# A helical minibinder against shikimate kinase

Our target is a shikimate kinase from Chloroflexota: MTGIPERIALVGLSGSGKSTVARLLAGRLGWHMCDTDAMVEQMTGRSIPALFAEEGEAAFRECESAALAAALARTPVVIATGGGIVVRESNRVLLKDQALVVWLDAPTAVLIARLRTHEEERPLLAGDDPAVRLEALRAARLPFYRQVAHLILDTSQMSPLQVAERIIAVVTRTEN

We start from this 77-residue minibinder: QNEVLEKLAPLMKKLNRSGATSPEFRRIFAELFALFLEFEDNSGDGSPESRRILEPFRKFFRKFIKKFRKFQKRERQ

A model of the two together, with the target as the first chain:
């Protein structure tokens, strides 16, 4: 990726701050902001859990891929993606080819703590042993996040604003 | 409202003609989301006007997913 990007996509597990960072980053750049999970929910009128229950994972993944393709066309854009966006190979190809991909990473304990403080995301902690579940998701998705990422940020000691500022600093320096 | 229906009509025609597995099937769905984004900027507040603008998209989605569901059933067999 050379020159100033027109598309920035944020990937990573739930609790990594993708939506918050995307809003801050888009605001600072004066770009469009898209959130693929929100796009699916708003367009379908169904929550993602309801869509899974009613239509299945394959149907959700089709919606997710279509939302990603539409978001990528809205240049210039910052895209917050769902944690599972990288599961489908065609999405990985689109991300790598068309956007500067930033993986927002943090240790599982940090992700859990952040999820506890965010009411909307707190249901992800429901059920048995969320740390084990989140670590299993991390193990399954780590190779895919690494495969698509142009930039990896350990966000464990950073506020969302600090993360957005770091990304801006990186993208504005590539011009020189 | 009429502008939304005018833009959705060509997509519905393409959907009716497309194969469920084709790249065109996926492009139609991406086009639906692209139109949604165009109108969502003007209607994202939950008002009665918002619901009127979104209803054609949700109706289109239900038709699209019905066709996708038929494809999934055939593939499992």
């Amino acid at each position: 990726m050379t020159g100033i990007p027109e598309r920035i996509a944020l990937v990573g597990l739930s609790g990594s701050g993708k939506s918050t960072v995307a809003r801050l980053l888009a605001g600072r750049l004066g770009w469009h902001m898209c959130d693929t999970d929100a796009m699916v929910e708003q367009m379908t009128g169904r929550s993602i859990p309801a869509l899974f229950a009613e239509e299945g994972e394959a149907a959700f993944r089709e919606c997710e891929s279509a939302a990603l393709a539409a978001a990528l066309a809205r240049t210039p854009v910052v895209i917050a993606t769902g944690g599972g966006i990288v599961v489908r190979e065609s999405n990985r190809v689109l991300l790598k080819d068309q956007a500067l991909v930033v993986w927002l990473d943090a240790p599982t304990a940090v992700l859990i703590a952040r999820l506890r403080t965010h009411e909307e995301e707190r249901p992800l902690l429901a059920g048995d042993d969320p740390a084990v579940r989140l670590e299993a998701l991390r193990a399954a998705r780590l190779p895919f996040y690494r495969q698509v990422a142009h930039l990896i940020l350990d966000t464990s000691q950073m506020s969302p604003l600090q993360v957005a500022e770091r990304i801006i600093a990186v993208v504005t320096r590539t011009e020189n | 409202q009429n502008e939304v229906l005018e833009k959705l009509a060509p997509l519905m025609k393409k959907l009716n003609r497309s194969g469920a597995t084709s790249p065109e099937f996926r492009r139609i769905f991406a086009e639906l989301f692209a139109l949604f984004l165009e109108f969502e900027d003007n209607s994202g507040d939950g008002s009665p006007e918002s619901r009127r603008i979104l209803e054609p998209f949700r109706k289109f989605f239900r038709k699209f997913i019905k066709k996708f569901r038929k494809f999934q059933k055939r593939e499992r067999q």

Every structure and outcome here is a computational prediction, and none comes from an assay.

The binder lays its second and third helices against a largely helical face of the kinase. Its Phe33 sits among target Met39, Val40, Met43, Cys63, Ala66 and Ala67, with other hydrophobic side chains around it. At the rim, binder Arg26, Asp41 and Arg69 form salt bridges with target Glu62, Arg74 and Glu55, respectively.

We compare each design with the parent sequence, meaning the best so far. Swaps always refer to the binder.

## The hydrophobic face

We begin with F29W+L37A+R58K+Q72M. Phe29 rests on target Glu62, Cys63 and Ala66, and Leu37 on target Cys34, Met39, Ala70 and Arg74. Arg58 hydrogen-bonds to the backbone of target Gln42, while Gln72 grazes target Ala58.

The design is predicted to bind far worse, and no reliable pose emerges. Crowding by tryptophan or a gap left by alanine could be responsible, but we cannot separate the swaps.

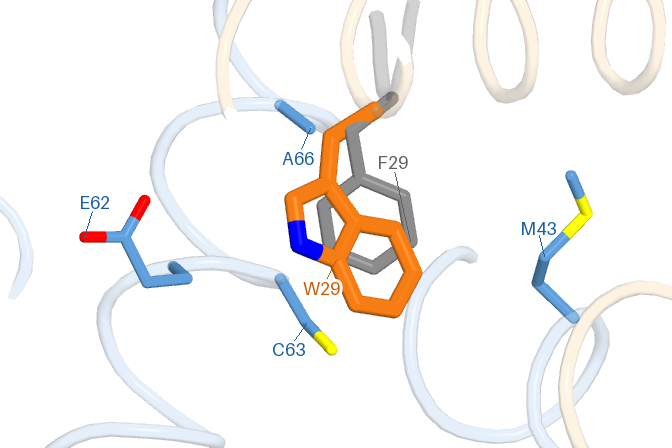
F29W near target Met43, Glu62, Cys63 and Ala66, with the old side chain gray, the new one orange and the target's residues blue. In every panel, a dashed line is a polar contact in that particular model; the description keeps to bonds found in a majority of the models.

F33Y+F36M changes the central Phe33 and nearby Phe36, which lies against target Met39, Gln42 and Met43.

This is expected to hurt. The pose shifts, and Tyr33 hydrogen-bonds to target Gln42 while losing Val40, Cys63 and the alanines. Met36 keeps only target Met43. The added hydroxyl may be a poor match for such a nonpolar patch.

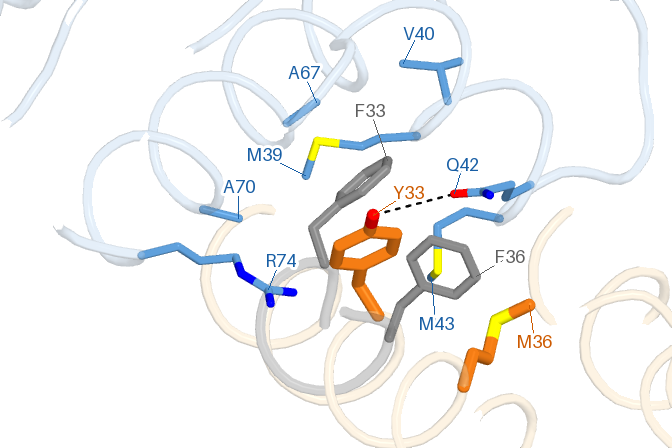
F33Y+F36M with target Met39, Val40, Gln42, Met43 and Ala67.

F36I+D41E replaces Phe36 again and lengthens Asp41, the partner of target Arg74.

It comes out far behind in the prediction, without a dependable pose. Both swaps preserve chemical character, so shape or reach may matter, but we have no contacts to check.

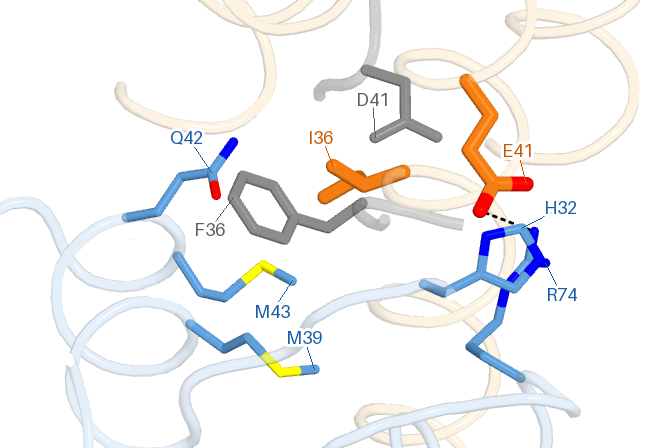
F36I+D41E with target Met39, Gln42, Met43 and Arg74.

F36L+R58W alters both residues that meet target Gln42, with Arg58 also lying along target Thr44 and Gly45.

Predicted binding is far worse, and again the model cannot place the binder with confidence. A rigid indole may fit poorly where a flexible chain meets backbone, though either swap could be the cause.

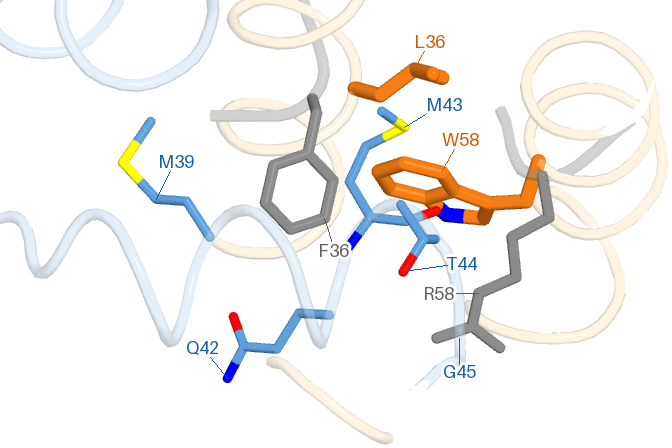
F36L+R58W laid onto the earlier design's pose, near target Met39, Gln42, Met43, Thr44 and Gly45.

F29L+F61Y takes Phe29, beside target Glu62, Cys63 and Ala66, together with Phe61, which contacts target Met43, Thr44, Leu51 and Cys63.

This design is predicted to bind far better and becomes the parent sequence. Leu29 keeps the same neighbors, and Tyr61 holds target Thr44 and Cys63. Leucine may settle more easily against the helix, and tyrosine may suit a partly polar edge, but the contacts alone do not explain so large a gain.

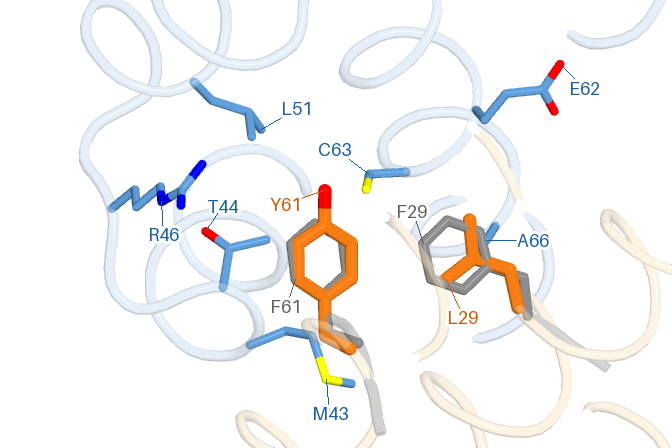
F29L+F61Y with target Met43, Thr44, Leu51, Glu62, Cys63 and Ala66.

In A30V+I65M, the outgoing Ala30 touches target Ala66, and Ile65 touches target Glu55.

The pair comes out ahead in the prediction, and we keep both swaps. Val30 extends to target Ala69, Met65 only brushes the target, and Tyr61 picks up target Met43. Plausibly, valine fills space left open by the target's small alanines.

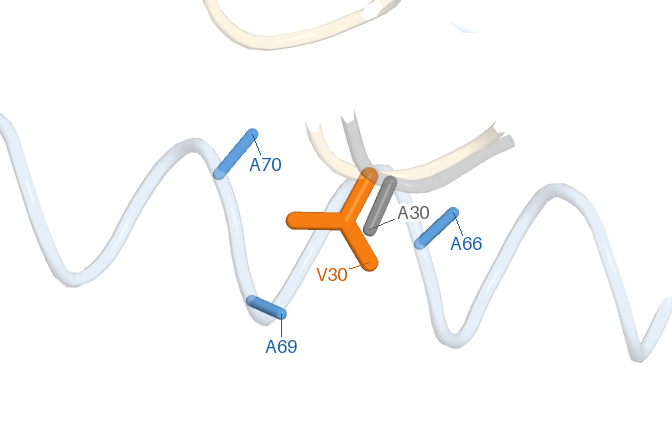
A30V with target Ala66, Ala69 and Ala70.

F33M+L37D removes the central ring and puts a charge in place of Leu37, which spans target Cys34, Met39, Ala70 and Arg74.

The combination is predicted to be strongly deleterious. Met33 retains the ring's neighbors, and Asp37 forms a salt bridge with target Arg74 but loses Cys34 and Ala70. Stripping water from a carboxylate beside target Met39 may cost more than the bridge returns.

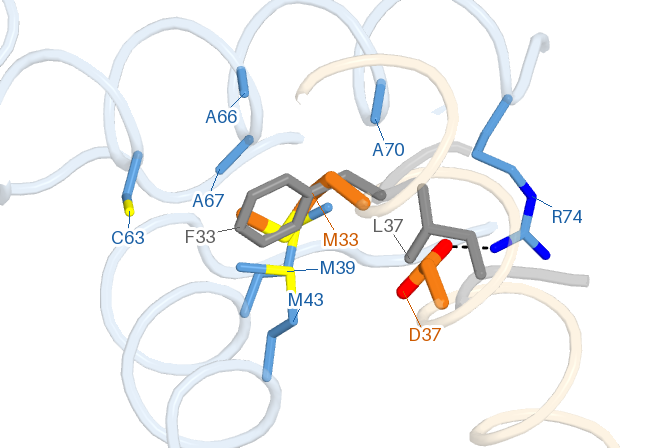
F33M+L37D with target Met39, Met43, Cys63, Ala70 and Arg74.

## Around the rim

Next is E6R+F36L+E40N+P56R. Of the outgoing residues, only Phe36 has steady contacts, with target Gln42 and Met43.

These swaps are expected to help, and all join the parent sequence. Leu36 preserves the packing, Asn40 adds a hydrogen bond to target Gln42, and neither new arginine engages the target. The amide pairing is a plausible contributor, though untested alone. Since leucine is tolerated here, suspicion for the earlier F36L+R58W loss leans toward tryptophan.

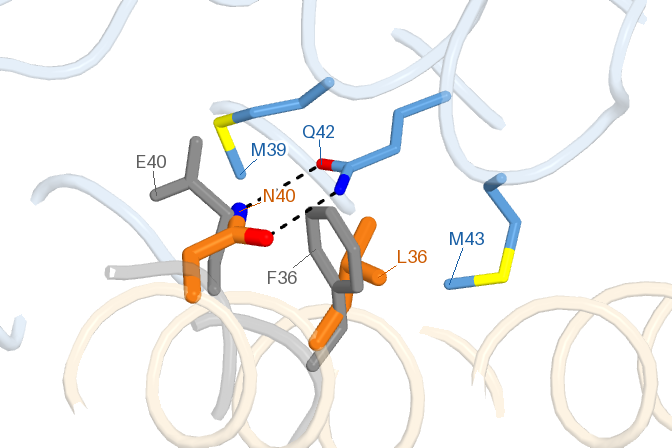
F36L+E40N with target Met39, Gln42 and Met43.

Consider V30Y+F33Y+E38D+R69Y. Val30 now covers target Ala66, Ala69 and Ala70, beside the central Phe33. Glu38 skims target Arg74, and Arg69 pairs with target Glu55.

The design is predicted to bind worse. Tyr30 loses target Ala66, while Tyr33 keeps the ring's contacts. Asp38 gains a salt bridge to target Arg74, and Tyr69 trades its bridge for packing and a backbone hydrogen bond at target Glu55. That trade, or a hydroxyl in the nonpolar center, could explain the decline.

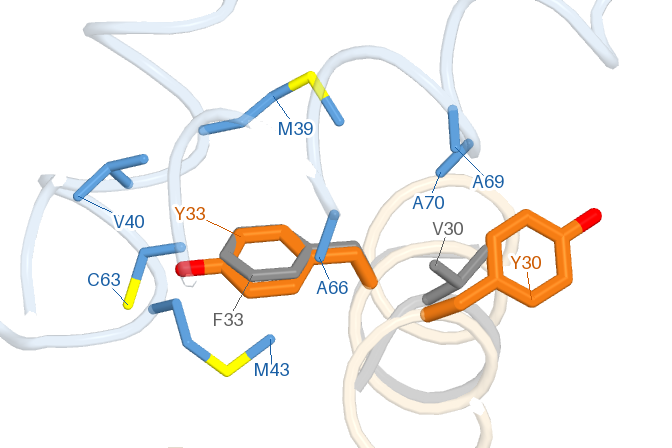
V30Y+F33Y with target Met39, Met43, Cys63, Ala66, Ala69 and Ala70.

R26H+L29Y changes Arg26, which pairs with target Glu62 but sits near the like-charged target Arg88, and Leu29, which rests on target Glu62 and Ala66.

It falls behind in the prediction. His26 lies on target Ser65 and Ala66 without the salt bridge, and Tyr29 adds target Cys63. Meanwhile, Tyr61 loses Cys63 and a hydrogen bond it makes to target Glu55 in the parent sequence. The ring at position 29 may be crowding it.

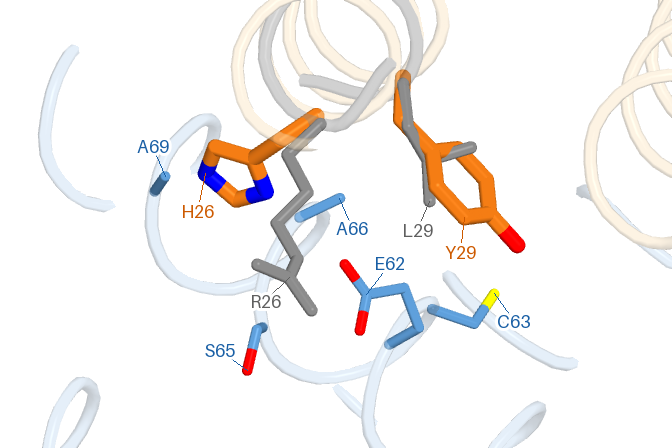
R26H+L29Y with target Glu62, Cys63, Ser65 and Ala66.

## The Gln42 edge and the outer surface

In P23A+R51E+R52E+R58Q, only Arg58 starts with steady contacts, at the backbone of target Gln42 and along Thr44 and Gly45.

The result is predicted to be neutral, so the parent sequence stays. Gln58 keeps the hydrogen bond and target Thr44, suggesting that a donor can serve here without a positive charge.

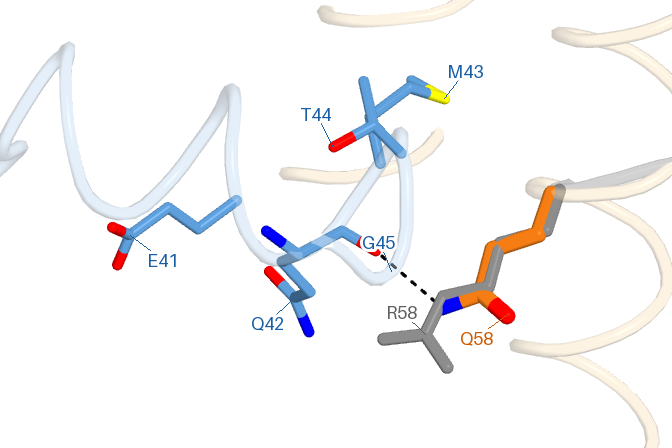
R58Q with target Gln42, Thr44 and Gly45.

K13R+S18D changes a first-helix residue and a loop residue, neither in lasting contact with the target.

Predicted binding is about the same, and we keep neither swap. The replacements also stay clear of the target, which probably explains the indifference.

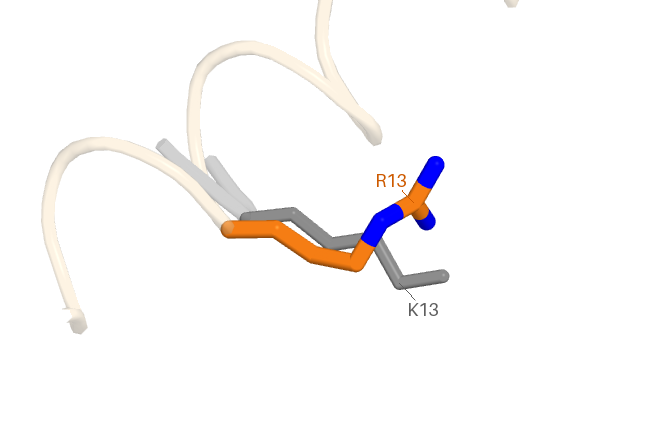
K13R, with no target residue close enough to be drawn.

L29I+R58E returns to Leu29, on target Glu62 and Ala66, and to Arg58 with its bond to target Gln42.

This pair is expected to hurt. Ile29 keeps only target Ala66. Glu58 still lies along target Thr44 and Gly45, but the hydrogen bond is gone, presumably because a carboxylate cannot donate one. Either loss could matter.

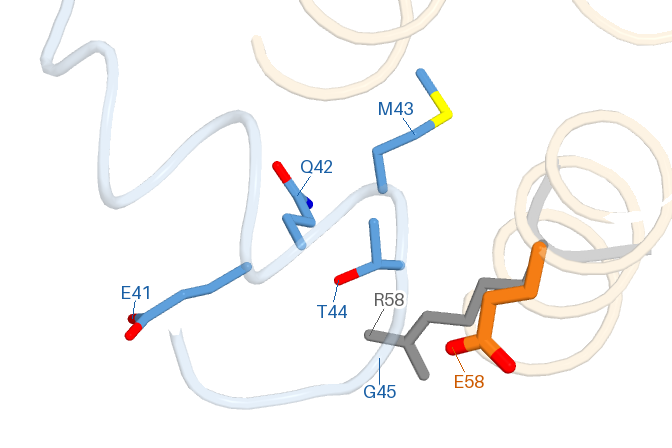
R58E with target Gln42, Thr44 and Gly45.

## Across the central patch and its borders

R26S+L29F+F33L+D41N runs along the second helix, changing the partners of target Glu62 and Arg74, the leucine on target Ala66 and the central ring.

It is predicted to bind far worse. Both salt bridges disappear, Phe29 exchanges target Glu62 for Cys63, and Leu33 misses target Val40 and Cys63. Center and rim probably weaken together.

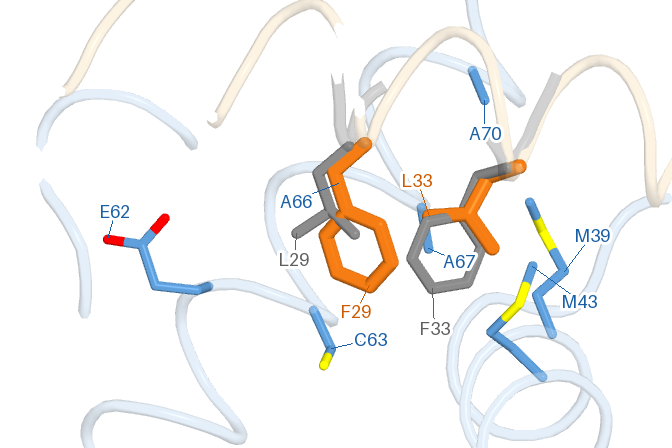
L29F+F33L with target Met39, Met43, Glu62, Cys63 and Ala66.

P23T+R58Q combines Pro23, which has no steady contact, with Arg58 at target Gln42.

The design comes out level in the prediction and is not carried forward. Gln58 again supplies the backbone hydrogen bond, while Thr23 finds no partner.

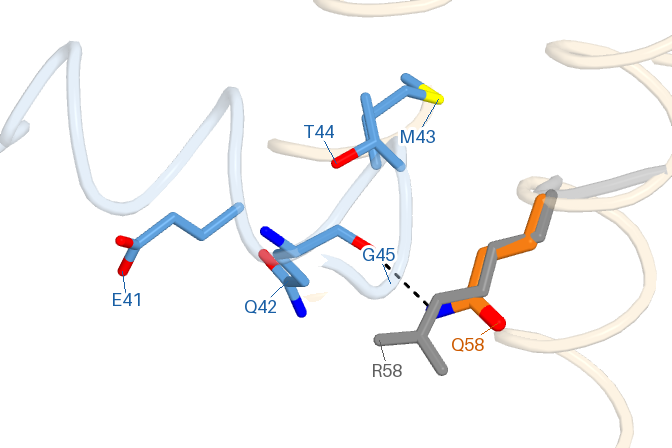
R58Q beside target Gln42, Met43, Thr44 and Gly45.

Now take F33I+L37V+E38R+Y61F. Phe33 and Leu37 cover the stretch around target Met39, Glu38 skims target Arg74, and Tyr61 hydrogen-bonds to target Glu55.

These swaps are predicted to be strongly deleterious. Ile33 reaches target Ala70 but loses Val40 and Cys63, and Val37 loses target Cys34 and Ala70. Arg38 makes no steady contact, and Phe61 packs as before without the hydrogen bond. The smaller, branched side chains probably underfill the patch, though the lost hydroxyl may also count.

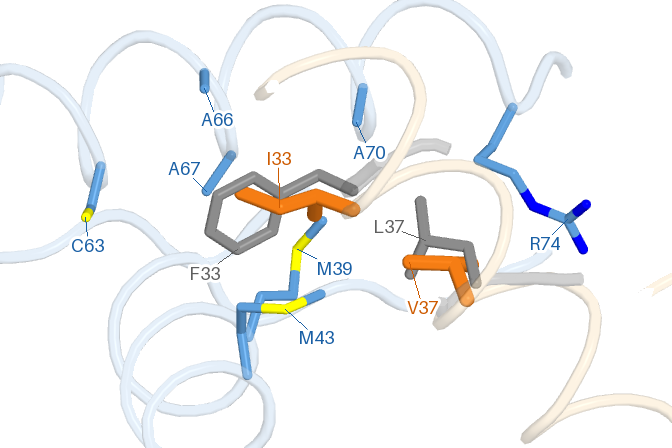
F33I+L37V with target Met39, Met43, Cys63, Ala70 and Arg74.

L5R+R58Q pairs Leu5, which has no regular target contact, with Arg58 on the target's Gln42 edge.

No real change in binding is predicted, and the parent sequence stands. Arg5 stays off the interface, and Gln58 retains just the backbone hydrogen bond, which appears to be enough.

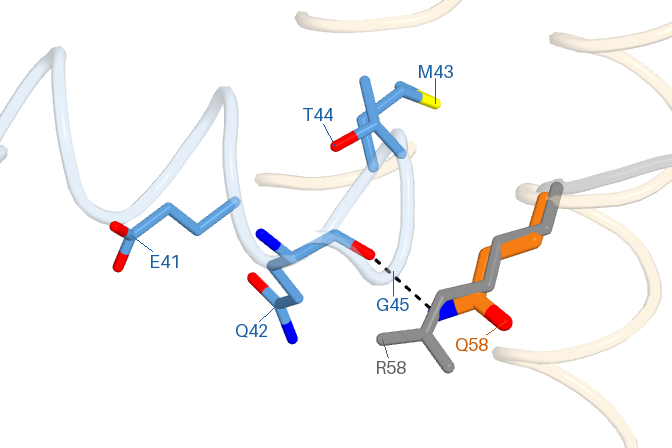
R58Q near target Glu41, Gln42, Thr44 and Gly45.

## What this target wants

The best design carries E6R+F29L+A30V+F36L+E40N+P56R+F61Y+I65M. It has a confidently modelled interface and is predicted to bind far better than the start.

Its sequence is: QNEVLRKLAPLMKKLNRSGATSPEFRRILVELFALLLEFNDNSGDGSPESRRILERFRKFYRKFMKKFRKFQKRERQ

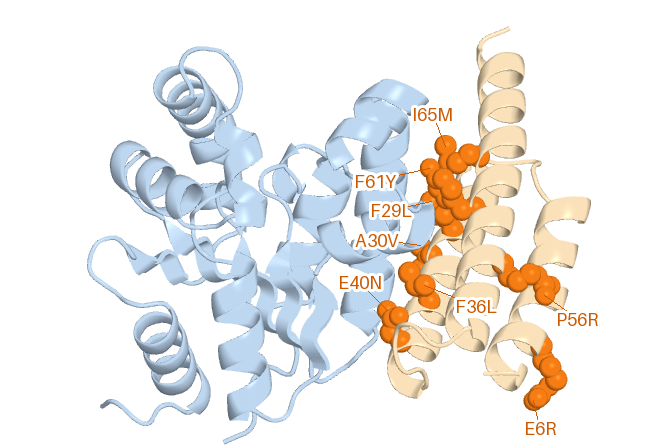
The whole final complex, with the target pale blue, the binder pale orange and side chains that differ from the start as orange spheres.

The predictions favor a hydrophobic center, with binder Phe33 among the target's methionines and alanines, and Leu37 reaching toward target Ala70. Every design replacing either falls behind, although always alongside other swaps. Around them, the predictions favor moderate aliphatic side chains at binder positions 29, 30 and 36, with Leu32 and Phe57 still covering target Met43.

At the rim, the favored design has Tyr61 and Arg69 at target Glu55, Arg26 at target Glu62, and Asp41 at target Arg74. Target Gln42 takes hydrogen bonds from Asn40 and from arginine or glutamine at binder position 58.

The predictions argue against large rings at binder positions 29 and 30, small or charged residues at 37, and glutamate or tryptophan at 58. A new polar contact does not appear to make up for disturbed packing in the center.